Mutations in a minibinder designed against lectoxin-Lio3

The starting design is a helical minibinder of 81 residues that rests its first two helices against a surface made mostly of loops on lectoxin-Lio3, a C-type lectin from Erythrolamprus poecilogyrus. All structures and outcomes here are computed rather than measured, and real binding may differ.

Target sequence: NQNCPSGWFPHNISCYKLFTERKNWDQAQRTCMEEQENGQLASITDADTAVKLSNKLSGNWNFFDIWFGLSLSKTRGFWLWPDGSMVTFTNWGKGEPNNFWDMESCAALTAASGYLSWNDKNCGLLHYFICQTQSRGG

Starting binder sequence: NEVEELLAGLDAVEKIAENEEEPFFFYEVGENIVARMKLEDGDKEELKEFLKKIKSGDAKDARKLFKELLKLVREIIKRNQ

Predicted starting complex, target first:
């Protein structure tokens, strides 16, 4: 029903793609922006999207966590999506986020949860990542 | 097939692990492997004992034990085919 670039899969008005390259959060976001016009690391703002992505990402034998678009703003003190909007829906794993060293923190989908639950991590760590772009007519 | 994809996933992990220097990497990825594989209780317990050793070791010990963990995982896959 929706048109997505080759290798991207649709959900609602968006298209998503897992990149099996290990990059830190900033590098991953830049890659998403370069891959597609209006590309970004994926936002997960409702439970249906969380489940859809979890199912799709769990279909491959990947053992690495996966960056998505949630990061902690040092200047604002809030978790933000790449478009600057604040978080309302959350799926943090039990006991997360723990913000242990007050370091720059970014969020990853955990392999151990089948990519449903979120964990906060140092943004400099290298993970696979999932990008999002808006779907377009054919 | 699914077994071929599983083995490819383990190959990717092994290649990345060759250049990894952070001890926690081996523990985290090892834990992910155990969590994602649907194993019989005995096999799962054996792998968890490896994970405990990986968590407590320095980087050289952790990498060595992680390679042994991967070898055991591959053996488990083989005997379940």
């Amino acid at each position: 029903n929706q048109n997505c670039p080759s290798g991207w899969f649709p959900h609602n008005i968006s298209c998503y793609k897992l990149f099996t390259e290990r990059k830190n959060w900033d590098q991953a976001q830049r890659t998403c922006m370069e891959e597609q016009e209006n590309g970004q690391l994926a936002s997960i703002t409702d439970a249906d999207t969380a489940v859809k992505l979890s199912n799709k990402l769990s279909g491959n034998w990947n053992f690495f966590d996966i960056w998505f678009g949630l990061s902690l703003s040092k200047t604002r003190g809030f978790w933000l999506w790449p478009d600057g909007s604040m978080v309302t829906f959350t799926n943090w794993g039990k006991g997360e986020p723990n913000n242990f060293w007050d370091m720059e923190s970014c969020a990853a989908l955990t392999a151990a949860s089948g990519y449903l639950s979120w964990n906060d991590k140092n943004c400099g760590l290298l993970h696979y990542f999932i990008c999002q772009t808006q779907s377009r007519g054919g | 097939n699914e077994v071929e994809e599983l083995l490819a996933g383990l190959d990717a992990v092994e290649k990345i692990a060759e250049n990894e220097e952070e001890p926690f990497f081996f523990y985290e990825v090892g834990e992910n492997i155990v969590a994602r594989m649907k194993l019989e209780d005995g096999d799962k317990e054996e792998l968890k004992e490896f994970l405990k050793k990986i968590k407590s070791g320095d980087a050289k010990d952790a990498r060595k034990l992680f390679k042994e963990l991967l070898k055991l995982v591959r053996e488990i896959i083989k005997r379940n085919q």

The target presents three aromatic side chains, W61, F63 and F64, which the binder covers with L6, L10, V13 and I16 from helix 1 and F25, V29 and I33 from helix 2. Binder N32 and R36 form hydrogen bonds, mainly to the target's backbone, and binder A35 touches target A112. Binder E28 forms a salt bridge with target K121 while lying near the like charge of target D65. Each step mutates the baseline, meaning the best design so far, and is compared with it.

Step 1 is V29M, in helix 2, which according to the prediction makes the binder worse at holding the target. Valine rests against target F64, and methionine reaches both F63 and F64. The extra contact brings no benefit, perhaps because a long, flexible side chain fits this space less well than a compact one.

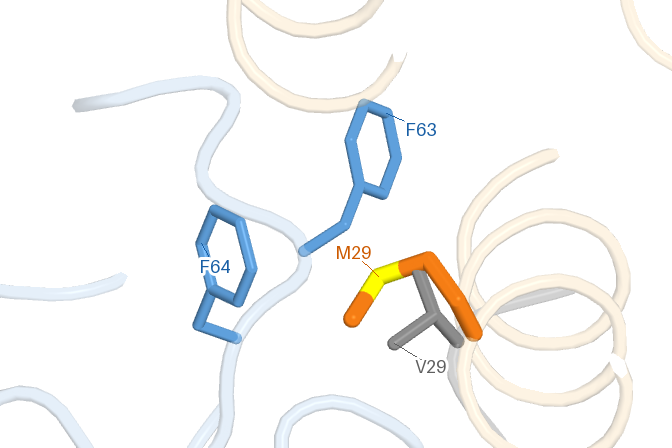
V29M beside target F63 and F64, with the old side chain in gray, the new one in orange and target residues in blue. In every panel, a dashed line is a polar contact in that particular model; the description keeps to bonds found in a majority of the models.

In step 2, the binder carrying R36K/R74K is computed to bind less favorably than the baseline. R36, in helix 2, hydrogen-bonds to the backbone of target S58, N60 and N62 and lies against target W61, F63 and A111. Lysine retains only the N62 bond and the F63 contact. Binder position 74, in helix 4, has no lasting contact either way, so loss of arginine's branched donor group at 36 is the likelier cause, although the mutations are not tested separately.

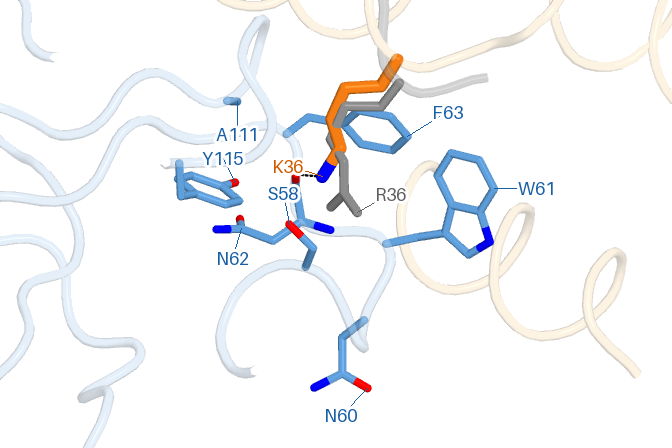
R36K with target S58, N60, W61, N62, F63, A111 and Y115.

The step 3 variant, N32D, behaves in the model as a severely compromised binder. From helix 2, asparagine hydrogen-bonds to the target's F63 backbone and D65 and touches its A111. With aspartate, the binder cannot be placed reliably. Aspartate has nearly the same shape but lacks the amide donor, and it would probably repel target D65.

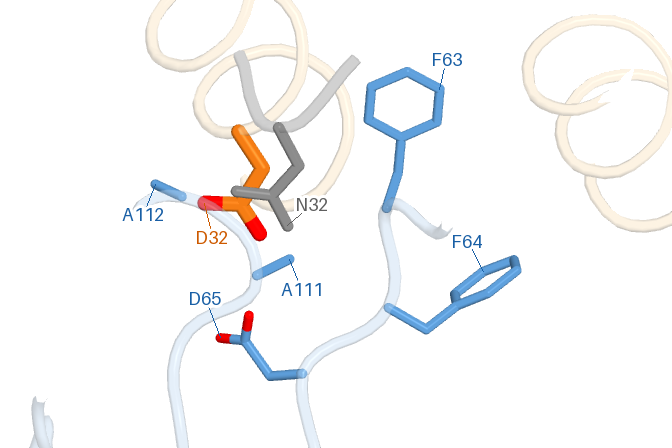
N32D with target F63, F64, D65, A111 and A112.

Step 4 introduces N32S/A35V, which sharply lowers predicted affinity. No dependable binding arrangement emerges. Serine may be too short to reproduce the asparagine's hydrogen bonds, and valine may crowd target A112 where alanine fits. Either helix 2 mutation could be responsible.

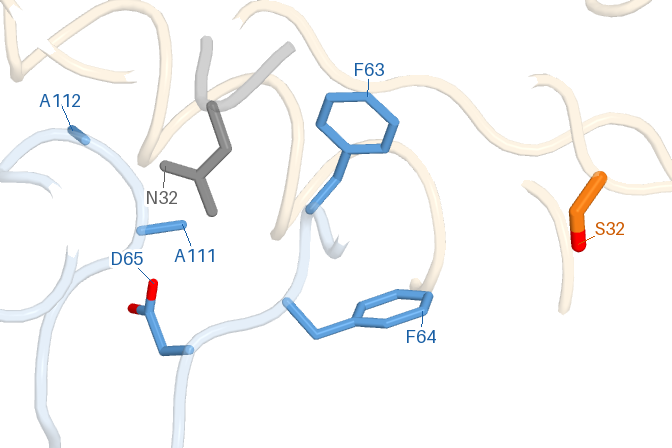
N32S, overlaid on the earlier design's pose, near target F63, D65, A111 and A112.

In step 5 the binder is changed by E5N/R36H, and what follows is a large predicted impairment. E5, in helix 1, only grazes target G59 and W61, whereas R36 is extensively engaged. The variant's position on the target is uncertain. Histidine's shorter reach toward the target backbone is a plausible cause, but a contribution from E5N cannot be excluded.

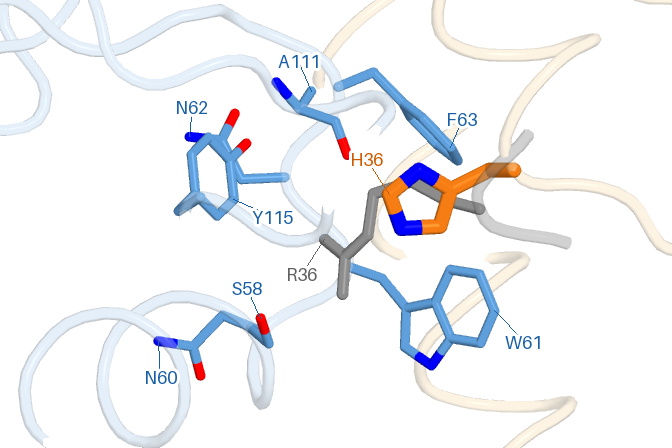
R36H with target S58, N60, W61, N62 and F63.

The L6I/G9A variant of step 6 looks like a better binder than the baseline in the prediction. In helix 1, L6 touches target W61 and F63, while isoleucine keeps only W61. G9 scarcely reaches those rings, but alanine sits against both, and binder E2 gains a hydrogen bond to target W61. The added methyl group may fill a gap and steady the helix, though the credit belongs to the pair. L6I/G9A becomes the baseline.

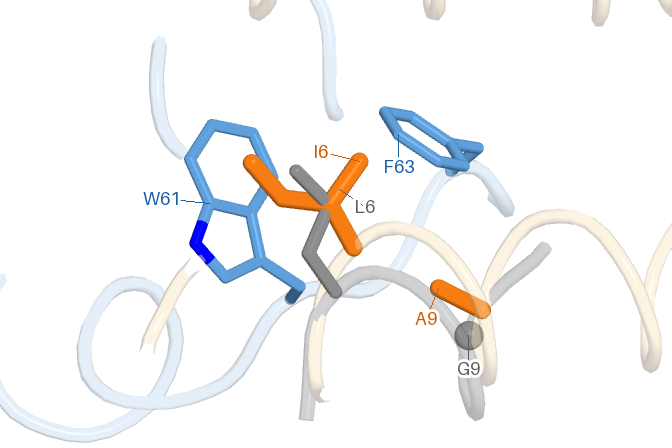
L6I and G9A beside target W61 and F63.

According to the prediction, M37V in step 7 makes the binder much worse at holding the target. M37 lies in the loop after helix 2 and contacts target F63. The valine variant has no well-defined placement, so the cause is uncertain, but a short, branched side chain may fail to reach the ring or may disturb the end of the helix.

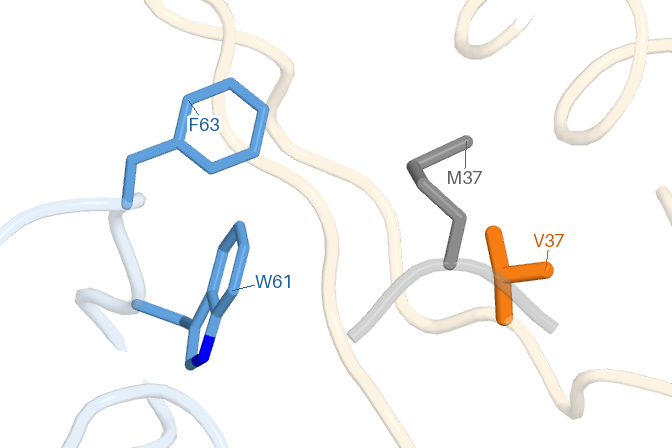
M37V near target W61 and F63.

In step 8, the binder carrying V13W is computed to bind far less favorably than the baseline. V13, in helix 1, contacts target F63 and F64. Tryptophan keeps both, adds target N62 and hydrogen-bonds to the target's W61 backbone. Elsewhere, binder F24 meets target L125 and binder N32 settles against target F63, but binder E2 loses its hold on W61 and binder A9 loses F63. This exchange suggests that the bulky ring shifts the binder out of a better fit.

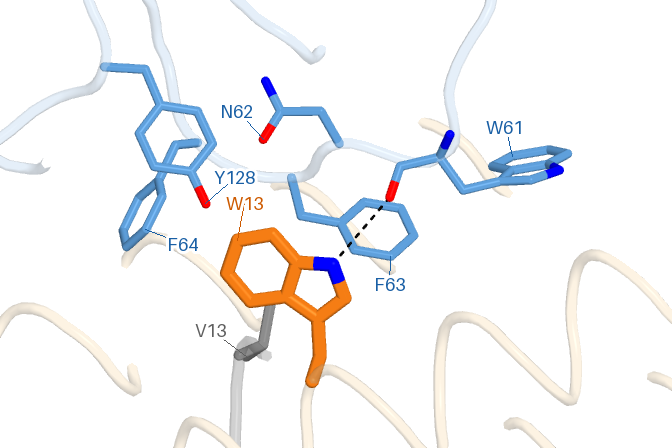
V13W with target W61, N62, F63, F64 and Y128.

Variant V29A, step 9, behaves as a compromised binder in the model. Valine's contact with target F64 disappears, and alanine makes no consistent contact in its place. Together with V29M, this suggests that the position is sensitive to size in both directions.

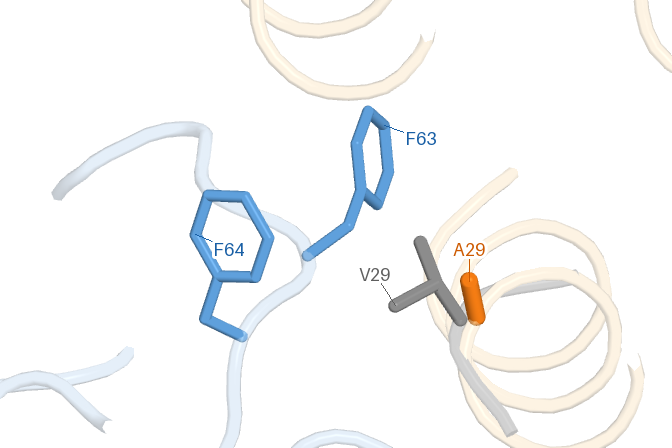
V29A beside target F63 and F64.

Step 10 introduces I33W, which greatly lowers predicted affinity. Isoleucine in helix 2 lies against target F63, whereas the tryptophan variant yields no trustworthy complex. Several binder side chains already surround that ring, so there is probably little room for an indole.

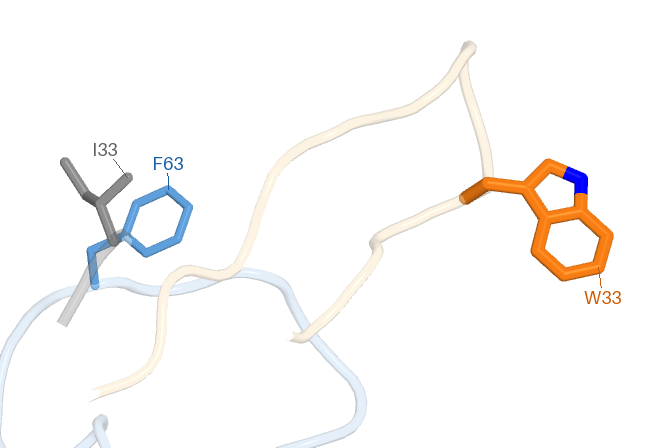
I33W, overlaid on the earlier design's pose, beside target F63.

In step 11 the binder is changed by N32M/R36F, and predicted binding is severely impaired. Both original residues hydrogen-bond to the target's loop backbone, which neither replacement side chain can do as a donor. The model cannot settle the variant on the target. Added hydrophobic surface apparently fails to replace these polar contacts, though each mutation's share is unknown.

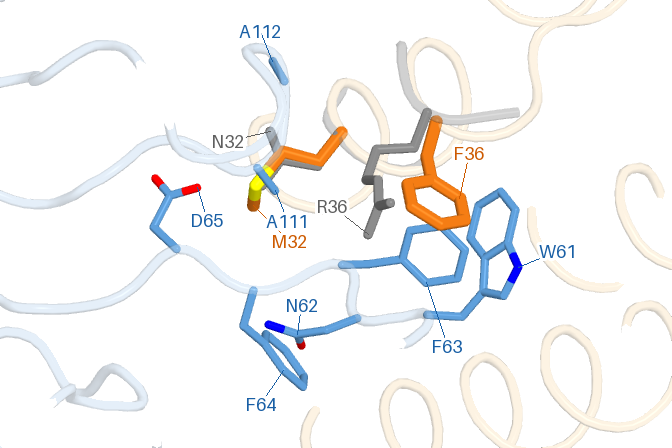
N32M and R36F, overlaid on the earlier design's pose, with target W61, N62, F63 and D65.

The V29D/R36K variant of step 12 looks, computationally, like a much worse binder than the baseline. Its placement is unresolved. Aspartate would put a charge where valine meets target F64, and lysine has already shown a reduced set of contacts in step 2. The cost of burying a carboxylate plausibly adds to that deficit.

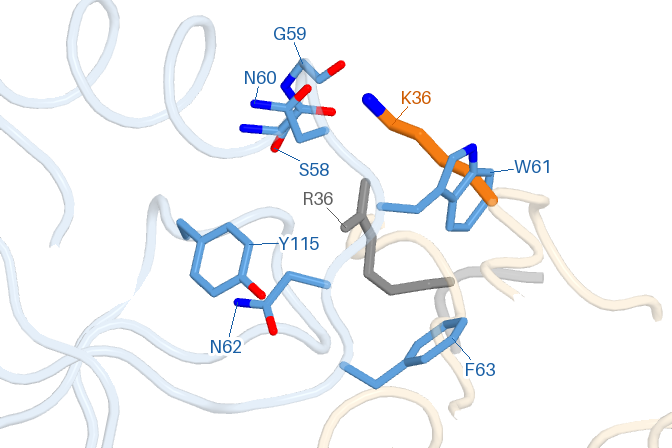
R36K, overlaid on the earlier design's pose, with target S58, N60, W61, N62 and F63.

Step 13, L10S/E20A, is predicted to leave the binder far worse at holding the target. L10 in helix 1 contacts target F63, and E20 in the following loop forms a salt bridge with target R22. The variant docks in no reliable way. Serine gives up nonpolar surface and alanine gives up the charge, and either loss could matter.

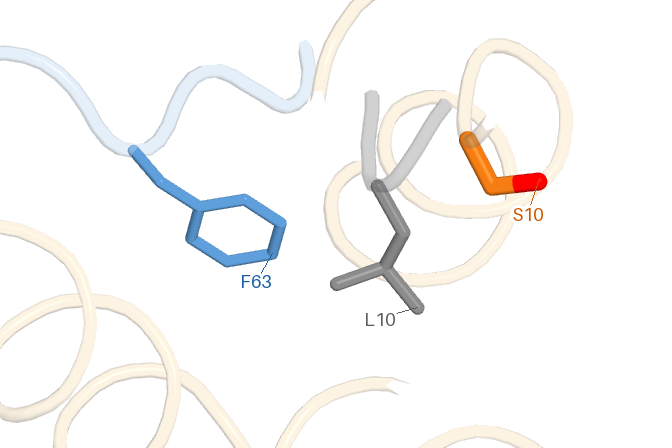
L10S, overlaid on the earlier design's pose, beside target F63.

In step 14, the binder carrying I6Y/V29L is modelled as binding much less favorably than the baseline. Tyrosine keeps the contact with target W61 and leucine keeps target F64, and both now touch target F63, as does binder N32. The hydrogen bond from binder E2 to target W61 is lost. The larger side chains may crowd the aromatic patch, consistent with V29M, but their effects cannot be separated.

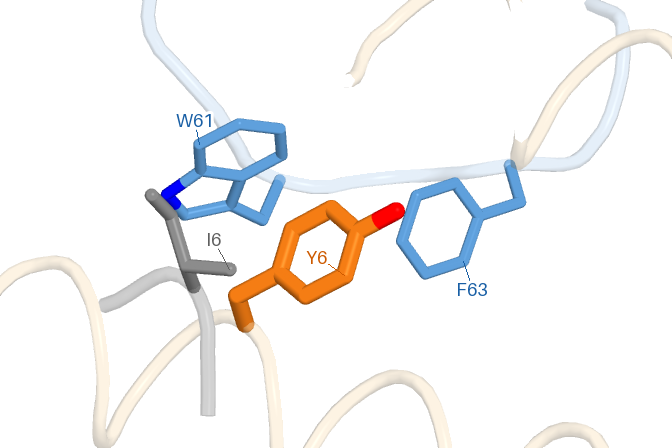
I6Y beside target W61 and F63.

Variant R36L, step 15, behaves as a weaker binder in the prediction. Leucine keeps contact with target F63 and A111 and adds A112, but gives up target W61 and all of arginine's backbone hydrogen bonds. Nonpolar packing seems to compensate only in part.

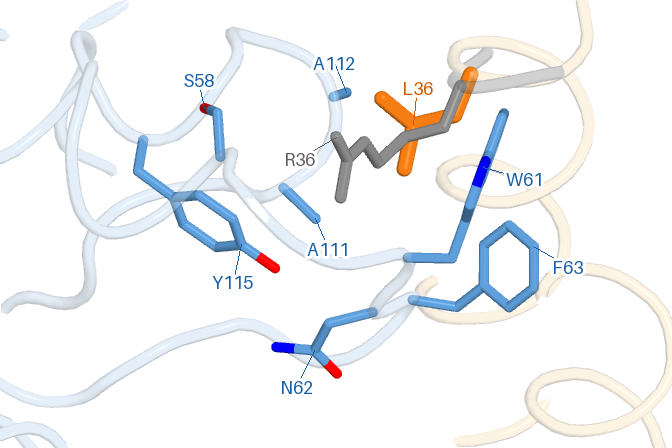
R36L with target S58, W61, N62, F63, A111 and A112.

Step 16 introduces E2R/L10F in helix 1, which lowers predicted affinity. E2 both hydrogen-bonds to and rests against target W61, whereas arginine only brushes it. Phenylalanine preserves leucine's contact with target F63, and binder N32 gains a contact with that residue. The weakened hold on W61 may explain the result, although the larger ring at position 10 could contribute.

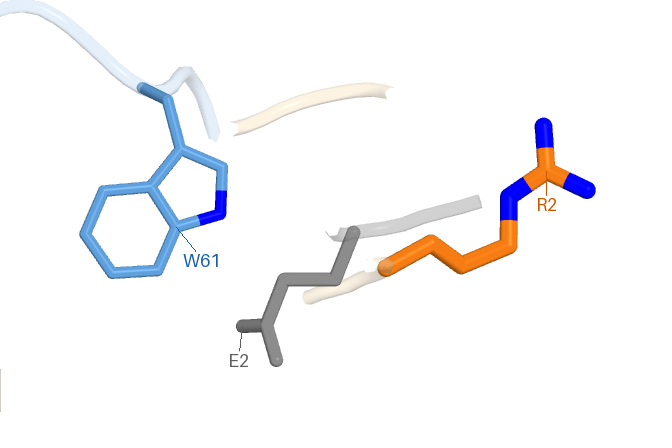
E2R beside target W61.

In step 17 the binder is changed by R36W, and the expected consequence is a large loss of binding. Tryptophan still touches target W61 and F63, but the backbone hydrogen bonds and the target A111 contact are gone, as is the bond from binder E2 to W61. Since leucine also lacks the backbone bonds and costs less, the rigid bulk of the indole probably carries a further penalty.

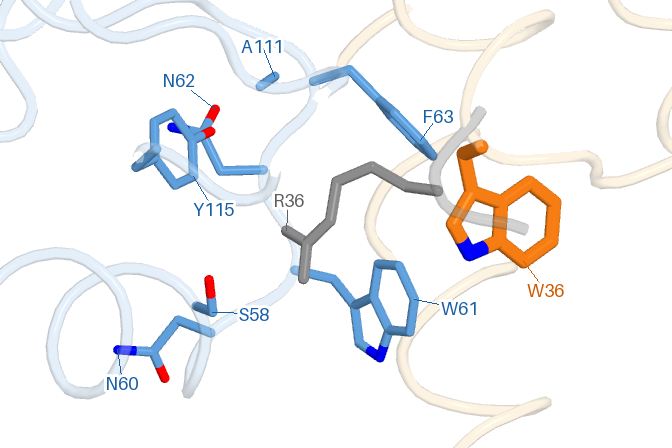
R36W with target S58, N60, W61, N62, F63 and A111.

The I16V variant of step 18 looks like a better binder than the baseline in the prediction. Valine, in helix 1, touches target R22 and F64 just as isoleucine does. Elsewhere, binder E5 comes to rest on target W61 and binder N32 gains a hydrogen bond to the target's A112 backbone, while binder R36 loses its bond to target N60. The local contacts do not explain the gain, although a smaller side chain may let the helices seat differently. I16V is kept.

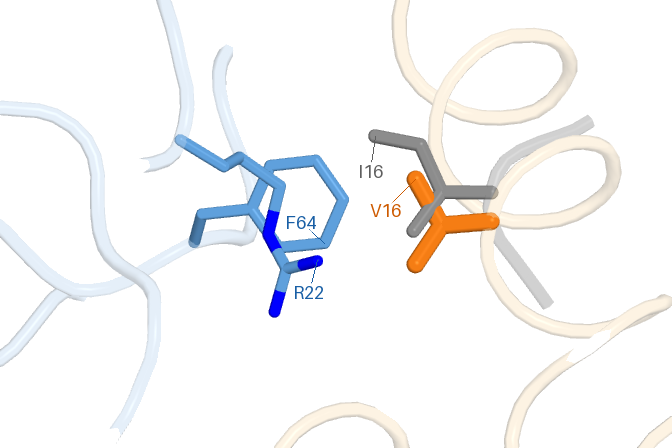
I16V beside target R22 and F64.

The best design overall is L6I/G9A/I16V. It is predicted to bind far better than the starting design, and its interface is modelled with confidence.

Final binder sequence: NEVEEILAALDAVEKVAENEEEPFFFYEVGENIVARMKLEDGDKEELKEFLKKIKSGDAKDARKLFKELLKLVREIIKRNQ

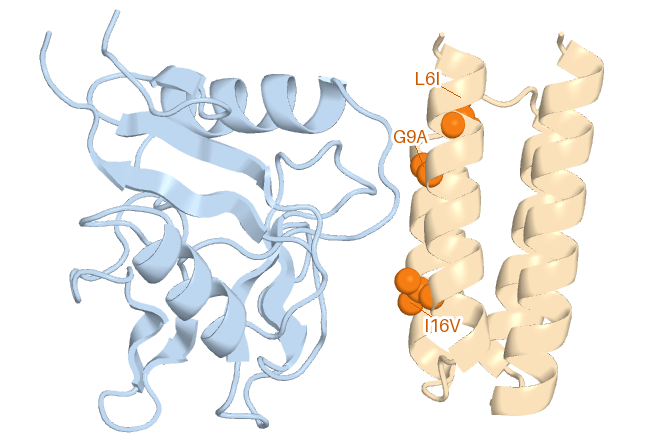
The final complex, with the target in pale blue, the binder in pale orange and the side chains from L6I/G9A/I16V as orange spheres.

The predictions favor a binder that covers target W61, F63 and F64 with closely fitted aliphatic side chains. On helix 1 these are I6 and A9, favored as a pair, along with L10, V13 and V16. Binder V29, I33 and M37 complete the surface, with the aromatic F25 beside target F64. Size matters: valine is preferred to both alanine and methionine at 29 and to isoleucine at 16, but it is a poor substitute for methionine at 37.

Around this patch, the predictions favor hydrogen-bond donors that reach the target's loops, namely asparagine at binder position 32 for target D65 and the F63 and A112 backbone, and arginine at 36 for the target's S58 and N62 backbone. The best design also retains binder E2 against target W61, A35 against target A112 and E28 paired with target K121, although none is tested alone. The changes to avoid are tryptophan at binder positions 13, 33 or 36, a negative charge at 32, and replacement of R36. Polar residues at 10 and 29 also appear unfavorable, on the evidence of paired mutations only. Larger side chains that add contacts repeatedly lower predicted binding, which suggests that fit matters more on this surface than the amount of contact.